The target was a helix-turn-helix transcriptional regulator from Azospirillum.

Target sequence: MSAGTDLMRVTNILCRERARQGRTQNEVARSMGRTQTTLSRYENGSMLPDVEALFQWAAALGGRVVVEFPKEDA

Starting nanobody, numbered sequentially along its chain: QVQLVESGGGLVQAGGSLRLSCAASGSLTDDDVGGWYRQAPGKQRELVAAIVSKVITIYADSVKGRFTISRDNAKNTVYLQMNSLKPGDTAVYYCNLMTERGGIPYEYWGQGTQVTVSS

The predicted pose of the binder on its target:
Amino acid sequence: MSAGTDLMRVTNILCRERARQGRTQNEVARSMGRTQTTLSRYENGSMLPDVEALFQWAAALGGRVVVEFPKEDA
Amino acid sequence: QVQLVESGGGLVQAGGSLRLSCAASGSLTDDDVGGWYRQAPGKQRELVAAIVSKVITIYADSVKGRFTISRDNAKNTVYLQMNSLKPGDTAVYYCNLMTERGGIPYEYWGQGTQVTVSS
């Protein structure tokens, strides 16, 4: 799959993690400084988060998205 | 059907290290998402780490800087390196694999491996 699919995989993981934590969209959106409607759109795929929103979303759930370039293997 | 087998768990003193391995019975690709979850007694299973691609990972804040997820597609294996272990890391650790074939998602879980961190 393409790099765009990787973004959707990240947002899908964050959506599932919110549900597993038992937290509402409104609660998490407020923690991100966003509206419930905006987070709902991120979760159903009708709107893609920008980079800032993506990191805020992960942080609101007690996690972080990390972009690292692997070092060469031995 | 993909089978996932975890290994590397055990008893370790606080401050110690363990490396968990998750061997998949089928081929892994960069499009597959590997993950580690953990569940302590009486608690919900929580995400520990996920590797979405070679450069994109997700970590729980509780393990940031201490745990590293990686994978080796040639060995069909996902790893979790756990350093600076704390008693609060005690849990059953489960390997998770998410694949997508023809737009259809599939999810697989391992049997779990116990990690016990003594003070």
């Amino acid at each position: 799959m393409s790099a765009g699919t990787d973004l959707m995989r990240v947002t899908n993981i964050l959506c599932r993690e919110r549900a597993r934590q038992g937290r509402t969209q409104n609660e998490v959106a407020r923690s991100m400084g966003r509206t419930q409607t905006t987070l709902s759109r991120y979760e159903n795929g009708s709107m893609l988060p920008d980079v800032e929103a993506l990191f805020q979303w992960a942080a609101a759930l007690g996690g972080r998205v990390v972009v690292e370039f692997p070092k060469e293997d031995a | 059907q993909v089978q996932l087998v975890e290994s590397g768990g055990g008893l370790v003193q606080a401050g110690g290290s363990l490396r968990l391995s998750c061997a998949a019975s089928g081929s892994l690709t960069d499009d597959d998402v590997g993950g580690w979850y953990r569940q302590a007694p009486g608690k919900q299973r929580e995400l520990v780490a996920a590797i979405v691609s070679k450069v994109i990972t997700i970590y729980a804040d509780s393990v940031k800087g201490r745990f590293t997820i990686s994978r080796d597609n040639a060995k069909n294996t996902v790893y979790l390196q756990m350093n600076s272990l704390k008693p609060g890391d005690t849990a059953v650790y489960y390997c998770n694999l998410m694949t997508e074939r023809g737009g259809i998602p599939y999810e697989y879980w391992g049997q779990g491996t116990q990690v016990t961190v003594s003070s």

No binding was measured; all structures and outcomes were computed predictions.

Glycine in place of the binder's Val52 (CDR2), with serine in place of Glu107 (CDR3), left the predicted hold on the target far looser than that of the starting design, the initial running best. Val52 had rested against the target's helical Arg9 and Val10, while Glu107 had formed salt bridges with its Arg16 and Arg20. The variant could not be placed reliably, perhaps because it gave up both nonpolar contact and charge pairing.

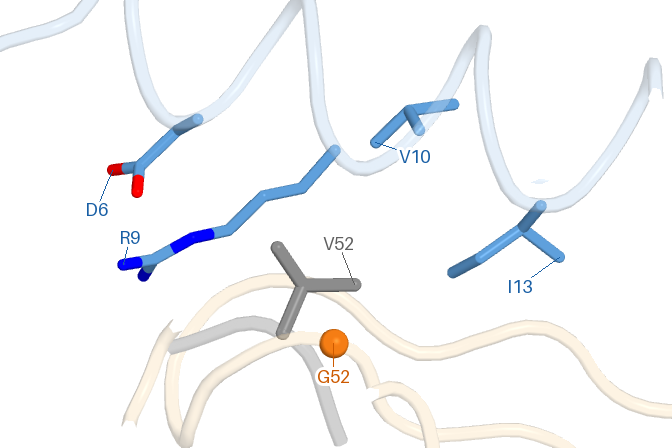
Glycine in place of Val52 is shown near target Asp6, Arg9, Val10 and Ile13, with the old side chain gray, the new residue orange and the target blue. Here and below, any dashes link polar atoms that lie close in one sampled model; only those that persist from model to model count as bonds in the text.

The binder bearing phenylalanine in place of Val55 and serine in place of Thr57, both in CDR2, was predicted to stick better and became the running best. The positions kept their backbone hydrogen bonds to target Glu68 and Val66, respectively. Whereas valine had leaned on Glu68, the larger ring reached the target's loop residues Phe69 and Pro70, plausible partners for an aromatic group, although this variant did not separate the mutations.

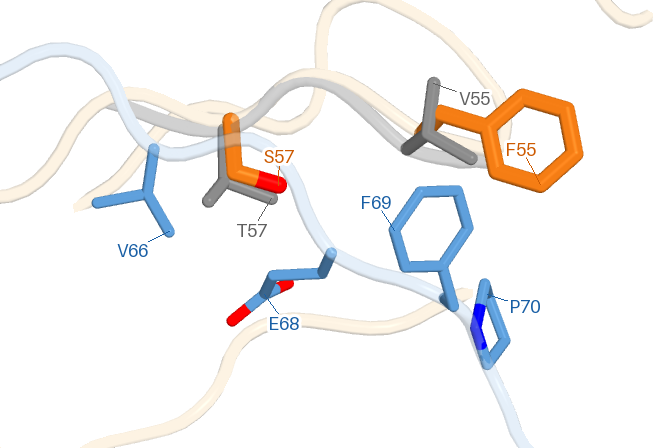
Phenylalanine in place of Val55 and serine in place of Thr57 appear with target Val66, Glu68, Phe69 and Pro70.

In silico, with glutamate in place of Lys54 and glutamine in place of Ile58 in CDR2, affinity declined sharply relative to the running best. Lys54 had touched target Pro70, and Ile58 had covered target Val10 and Ile13. No dependable binding mode emerged. A polar amide probably suited that hydrophobic patch poorly, though the charge reversal may also have mattered.

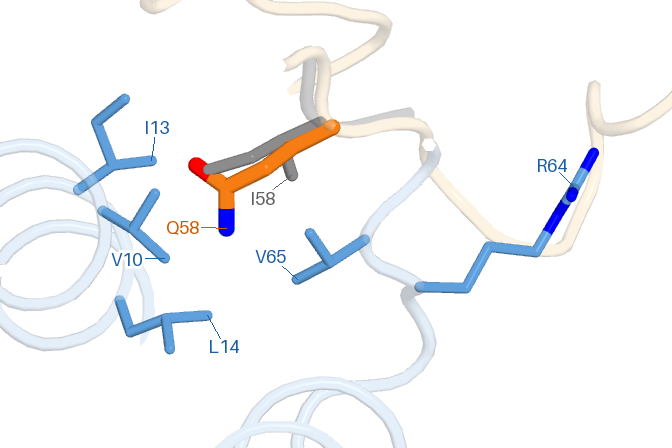
Glutamine in place of Ile58 is shown among target Val10, Ile13, Leu14 and Val65.

The variant with arginine in place of Asp31 (CDR1) and leucine in place of Met98 (CDR3) was computed to bind tighter than the running best, and both mutations were carried forward. Arg31 gave up a salt bridge to target Arg9 and made a backbone hydrogen bond to it, bringing like charges together. Leu98 kept methionine's contact with target Arg16 but not Ile13, and binder Phe55 lost target Phe69. These contacts did not readily explain the gain.

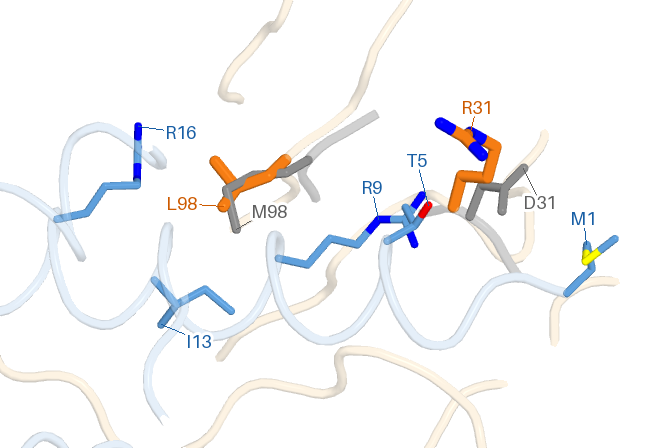
Arginine in place of Asp31 and leucine in place of Met98 appear with target Arg9, Ile13 and Arg16.

Valine in place of Phe55 and threonine in place of Ser57 left the binder's modelled hold far looser than that of the running best. The backbone bonds survived, and Thr57 added a hydrogen bond to target Glu68. Val55 touched target Glu68 and Pro70, but binder Lys54 lost its contact with that proline. The reversal supported the value of the phenylalanine and serine pair.

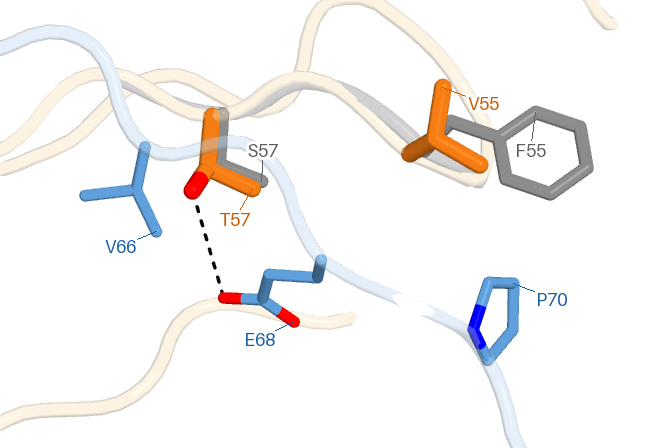
Valine in place of Phe55 and threonine in place of Ser57 appear with target Val66, Glu68 and Pro70.

The binder bearing glycine in place of Ser53 in CDR2 was expected to stick better and became the running best. Either residue only grazed target Asp6. Nearby, binder Phe55, Ile56 and Tyr59 gained contacts with target Phe69, Val10 and Glu68, respectively, while Lys54 drew away from target Pro70. Glycine's backbone freedom may have let the loop settle more closely.

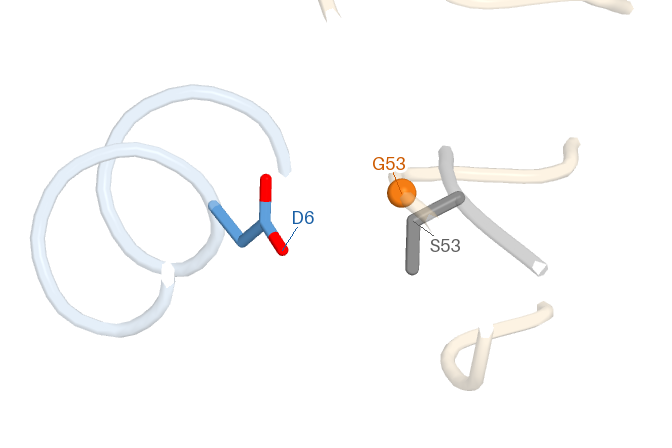
Glycine in place of Ser53 is shown beside target Asp6.

With glycine in place of the binder's Phe55, computed affinity fell far below that of the running best. The backbone bond to target Glu68 persisted, but the ring's contacts with Phe69 and Pro70 vanished, and binder Ile56 lost target Val10. This single mutation suggested that backbone pairing could not substitute for a side chain covering the target loop.

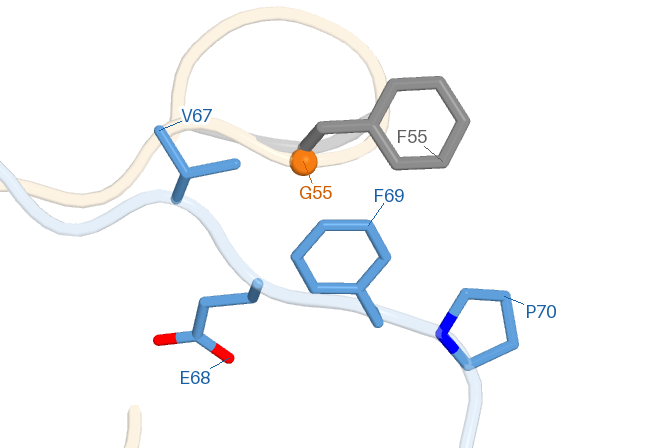
Glycine in place of Phe55 is shown with target Val67, Glu68, Phe69 and Pro70.

Against the running best, the variant with isoleucine in place of Val52 was predicted to bind far more weakly. Valine had nestled against Asp6, Arg9 and Val10 of the target helix, whereas isoleucine no longer met Asp6. So large a penalty for one added carbon suggested a site with little spare room.

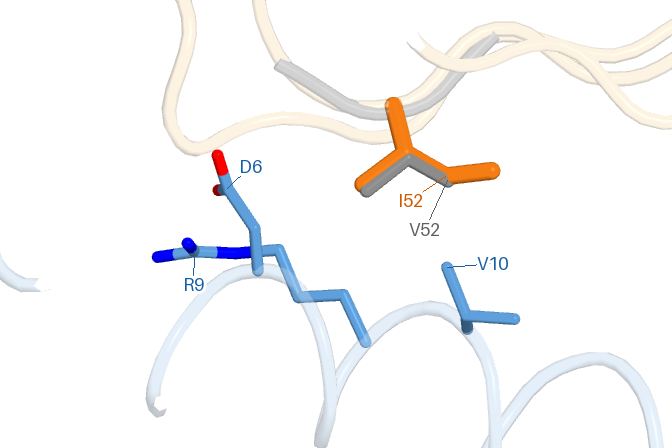
Isoleucine in place of Val52 is shown with target Asp6, Arg9 and Val10.

Glutamate in place of the binder's Leu98 left the predicted hold looser than that of the running best, in which leucine lay against both Ile13 and Arg16 of the target. Glutamate formed a salt bridge with Arg16 instead, while binder Arg31, Leu47 and Ile56 lost packing against the helix. The charge pair apparently did not repay the lost nonpolar contact.

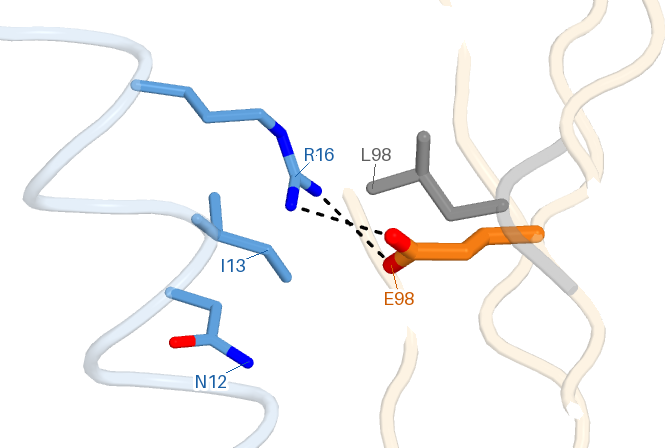
Glutamate in place of Leu98 is shown with target Asn12, Ile13 and Arg16.

The binder bearing tryptophan in place of Val52 and leucine in place of Ser57 was modelled to stick far worse than the running best, and its position on the target was uncertain. Tryptophan probably overfilled valine's site at target Asp6, Arg9 and Val10. Leucine also lacked the hydroxyl through which Ser57 now bonded to target Glu68, so either mutation could have contributed.

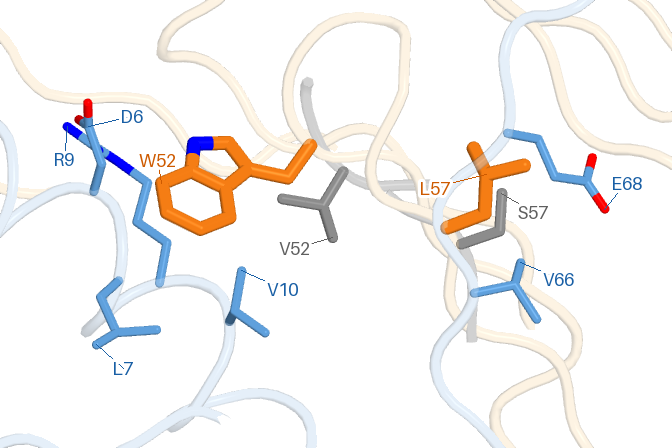
Tryptophan in place of Val52 and leucine in place of Ser57 appear with target Asp6, Arg9, Val10, Val66 and Glu68.

In silico, arginine in place of Tyr59 in CDR2 lowered affinity relative to the running best. It kept the backbone bond to target Arg64 and the contact with Val66, but exchanged tyrosine's packing and hydrogen bond with target Glu68 for a salt bridge. Binder Ser57 also lost its bond to Glu68. A flat ring with a hydroxyl seemed to suit this surface better than a flexible cation.

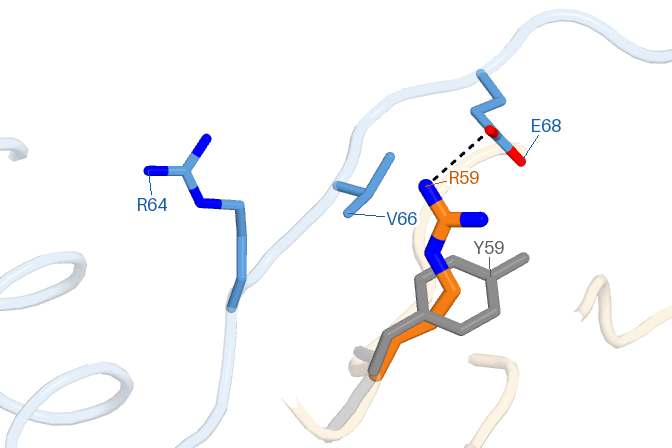
Arginine in place of Tyr59 is shown with target Arg64, Val66 and Glu68.

The variant with serine in place of Gly53 and valine in place of Phe55 was computed to bind far more weakly than the running best. Position 53 still only brushed target Asp6, and valine reached target Pro70 but not Phe69. Binder Leu47, Val52 and Ile56 also lost helix contacts, consistent with a poorer overall fit.

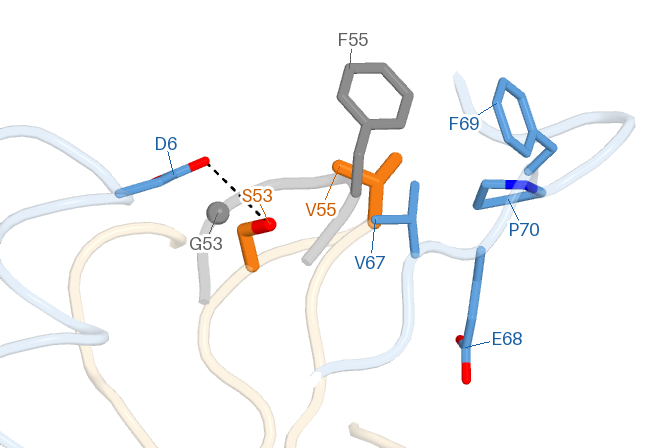
Serine in place of Gly53 and valine in place of Phe55 appear with target Asp6, Glu68, Phe69 and Pro70.

Valine in place of Phe55 and threonine in place of Ser57, now alongside Gly53, left the binder's predicted hold far looser than that of the running best. Valine met target Val67, Glu68 and Phe69 but missed Pro70, and threonine added a hydrogen bond to the target's Val66 backbone. Losses along the helix, including binder Glu107's salt bridge to target Arg20, may have outweighed the local additions.

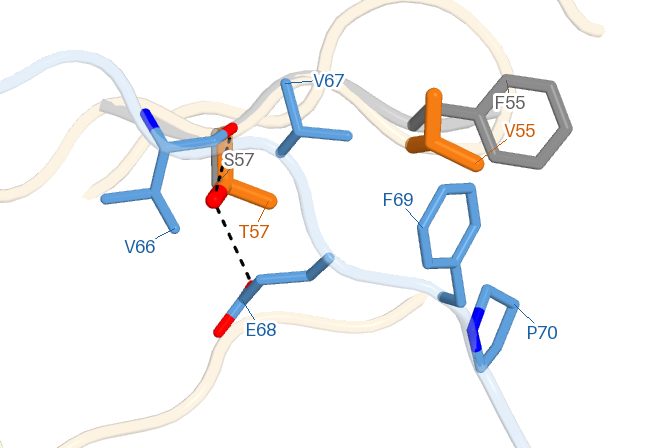
Valine in place of Phe55 and threonine in place of Ser57 appear with target Val66 through Pro70.

The binder bearing glutamate in place of Ser57 and valine in place of Ile58 was expected to stick far worse than the running best. Glu57 put a negative charge beside target Glu68, where serine had made a hydrogen bond, and binder Tyr59 lost its grip on that residue. The shorter Val58 no longer reached target Ile13. Repulsion and lost hydrophobic contact were both plausible causes.

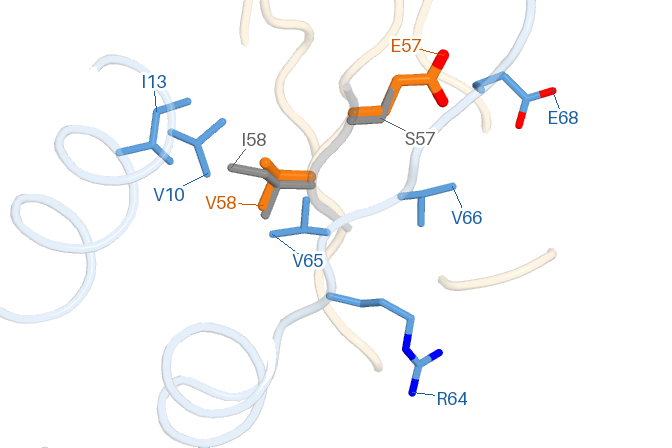
Glutamate in place of Ser57 and valine in place of Ile58 appear with target Ile13, Arg64, Val65, Val66 and Glu68.

With histidine in place of Phe55 and methionine in place of Ile56 in CDR2, computed affinity declined relative to the running best. Methionine preserved the contact with target Val10. Histidine added a hydrogen bond to the target's Glu68 backbone but left Phe69 and Pro70, suggesting that a polar ring served less well, although methionine's share was unresolved.

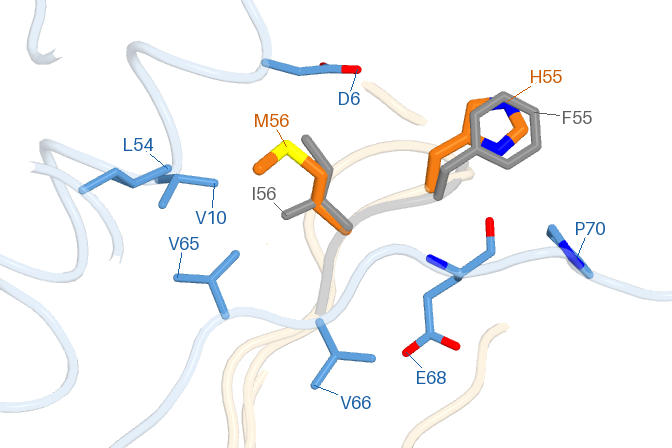
Histidine in place of Phe55 and methionine in place of Ile56 appear with target Val10, Glu68 and Pro70.

The variant with lysine in place of Arg31 was predicted to bind about the same as the running best and was not carried forward. Both residues lay against target Arg9 and made a backbone hydrogen bond to it. Lysine avoided the close approach of like charges, which had apparently cost little.

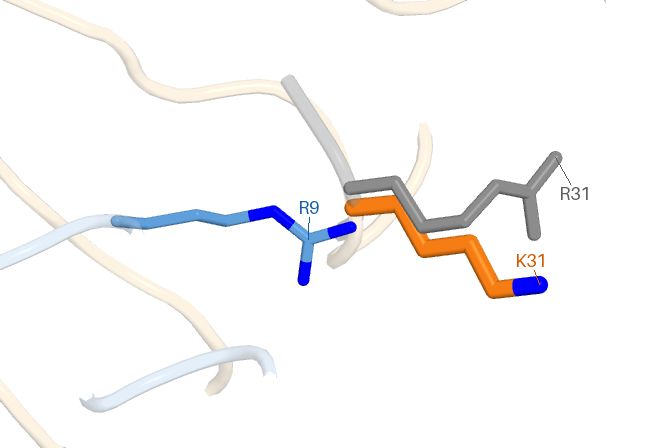
Lysine in place of Arg31 is shown beside target Arg9.

Threonine in place of Ile58 and phenylalanine in place of Tyr59 left the binder's modelled hold far looser than that of the running best, with no trustworthy arrangement of the complex. Threonine offered a smaller, polar group where isoleucine had met target Ile13, and phenylalanine lacked the hydroxyl that had bonded to target Glu68. Both losses may have mattered.

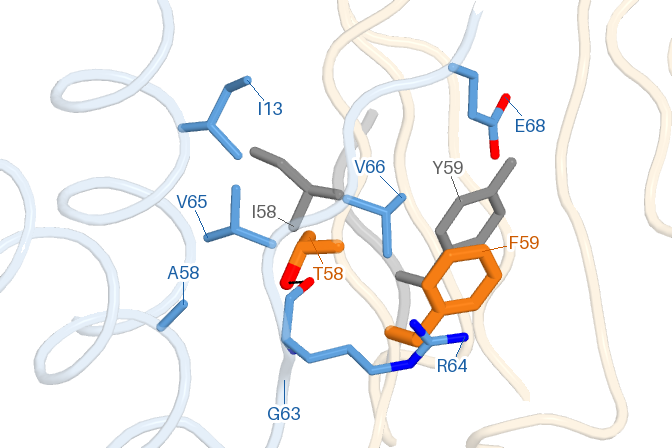
Threonine in place of Ile58 and phenylalanine in place of Tyr59 appear with target Ile13, Arg64, Val66 and Glu68.

The binder bearing tyrosine in place of Ile58 was predicted to stick far worse than the running best and could not be positioned with confidence. Isoleucine had fitted against target Ile13, and a bulky aromatic side chain was probably too large for the space between the target's helix and strand.

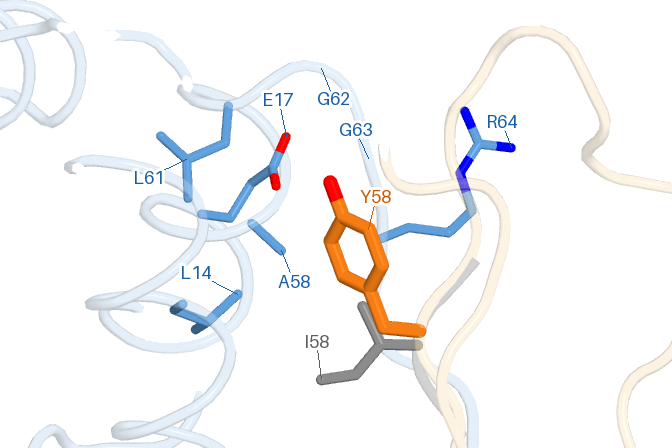
Tyrosine in place of Ile58 is shown among target Leu14, Glu17, Ala58 and Leu61.

In silico, with threonine in place of Lys54 and phenylalanine in place of Tyr59, the binder's affinity declined relative to the running best. Thr54 met target Pro70, which lysine had only skimmed. Phe59 lay along target Arg64 and Val66 but lost tyrosine's interactions with Glu68, and binder Glu107 lost its salt bridge to target Arg20. The missing hydroxyl was a plausible cause, though it was not tested alone.

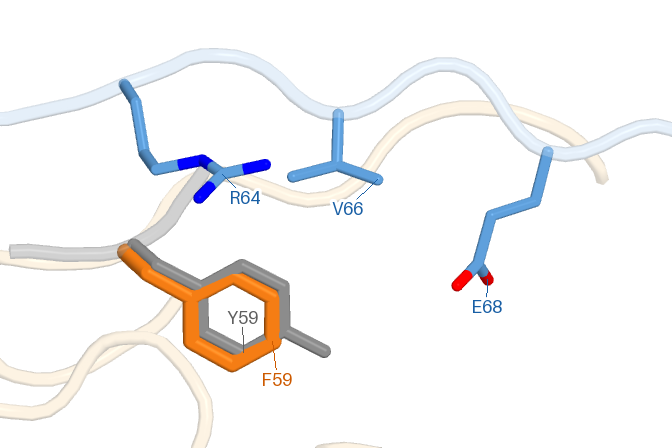
Phenylalanine in place of Tyr59 is shown with target Arg64, Val66 and Glu68.

The best design overall carried Arg31, Gly53, Phe55, Ser57 and Leu98. It was predicted to bind far better than the starting nanobody, through a confidently modelled interface.

Final sequence: QVQLVESGGGLVQAGGSLRLSCAASGSLTDRDVGGWYRQAPGKQRELVAAIVGKFISIYADSVKGRFTISRDNAKNTVYLQMNSLKPGDTAVYYCNLLTERGGIPYEYWGQGTQVTVSS

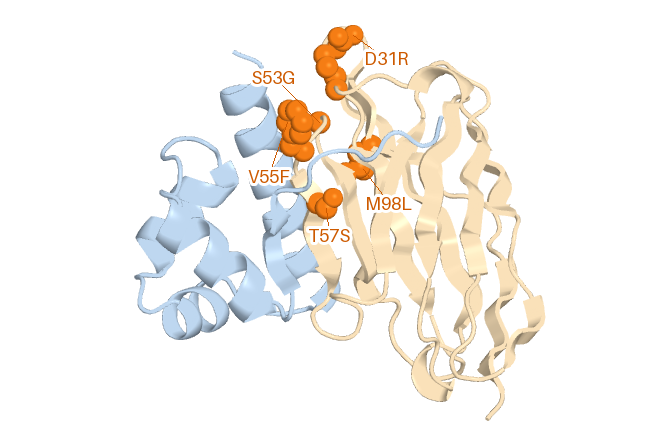
The final complex is shown with the target pale blue, the binder pale orange and the side chains that differ from the start as orange spheres.

The predictions favored a binder whose backbone at positions 55, 57, 59 and 61 paired with target Glu68, Val66, Arg64 and Gly62, along a strand and its flanking loops. On that backbone they preferred phenylalanine at 55 to cover target Phe69 and Pro70, and the hydroxyls of serine at 57 and tyrosine at 59 to meet target Glu68, with a flexible glycine nearby at 53. Against the target helix they favored closely fitting aliphatic side chains: valine at 52, isoleucine at 58 and leucine at 98. Binder Glu107 paired with target Arg16 and Arg20, though its contribution was never isolated, and position 31 accepted arginine or lysine.

The predictions argued against enlarging position 52, removing the ring at 55, placing a bulky ring at 58, or trading packing for a salt bridge at 59 or 98. Smaller or polar residues at 58 and a negative charge at 57 also appeared unfavorable, although that evidence came only from paired mutations.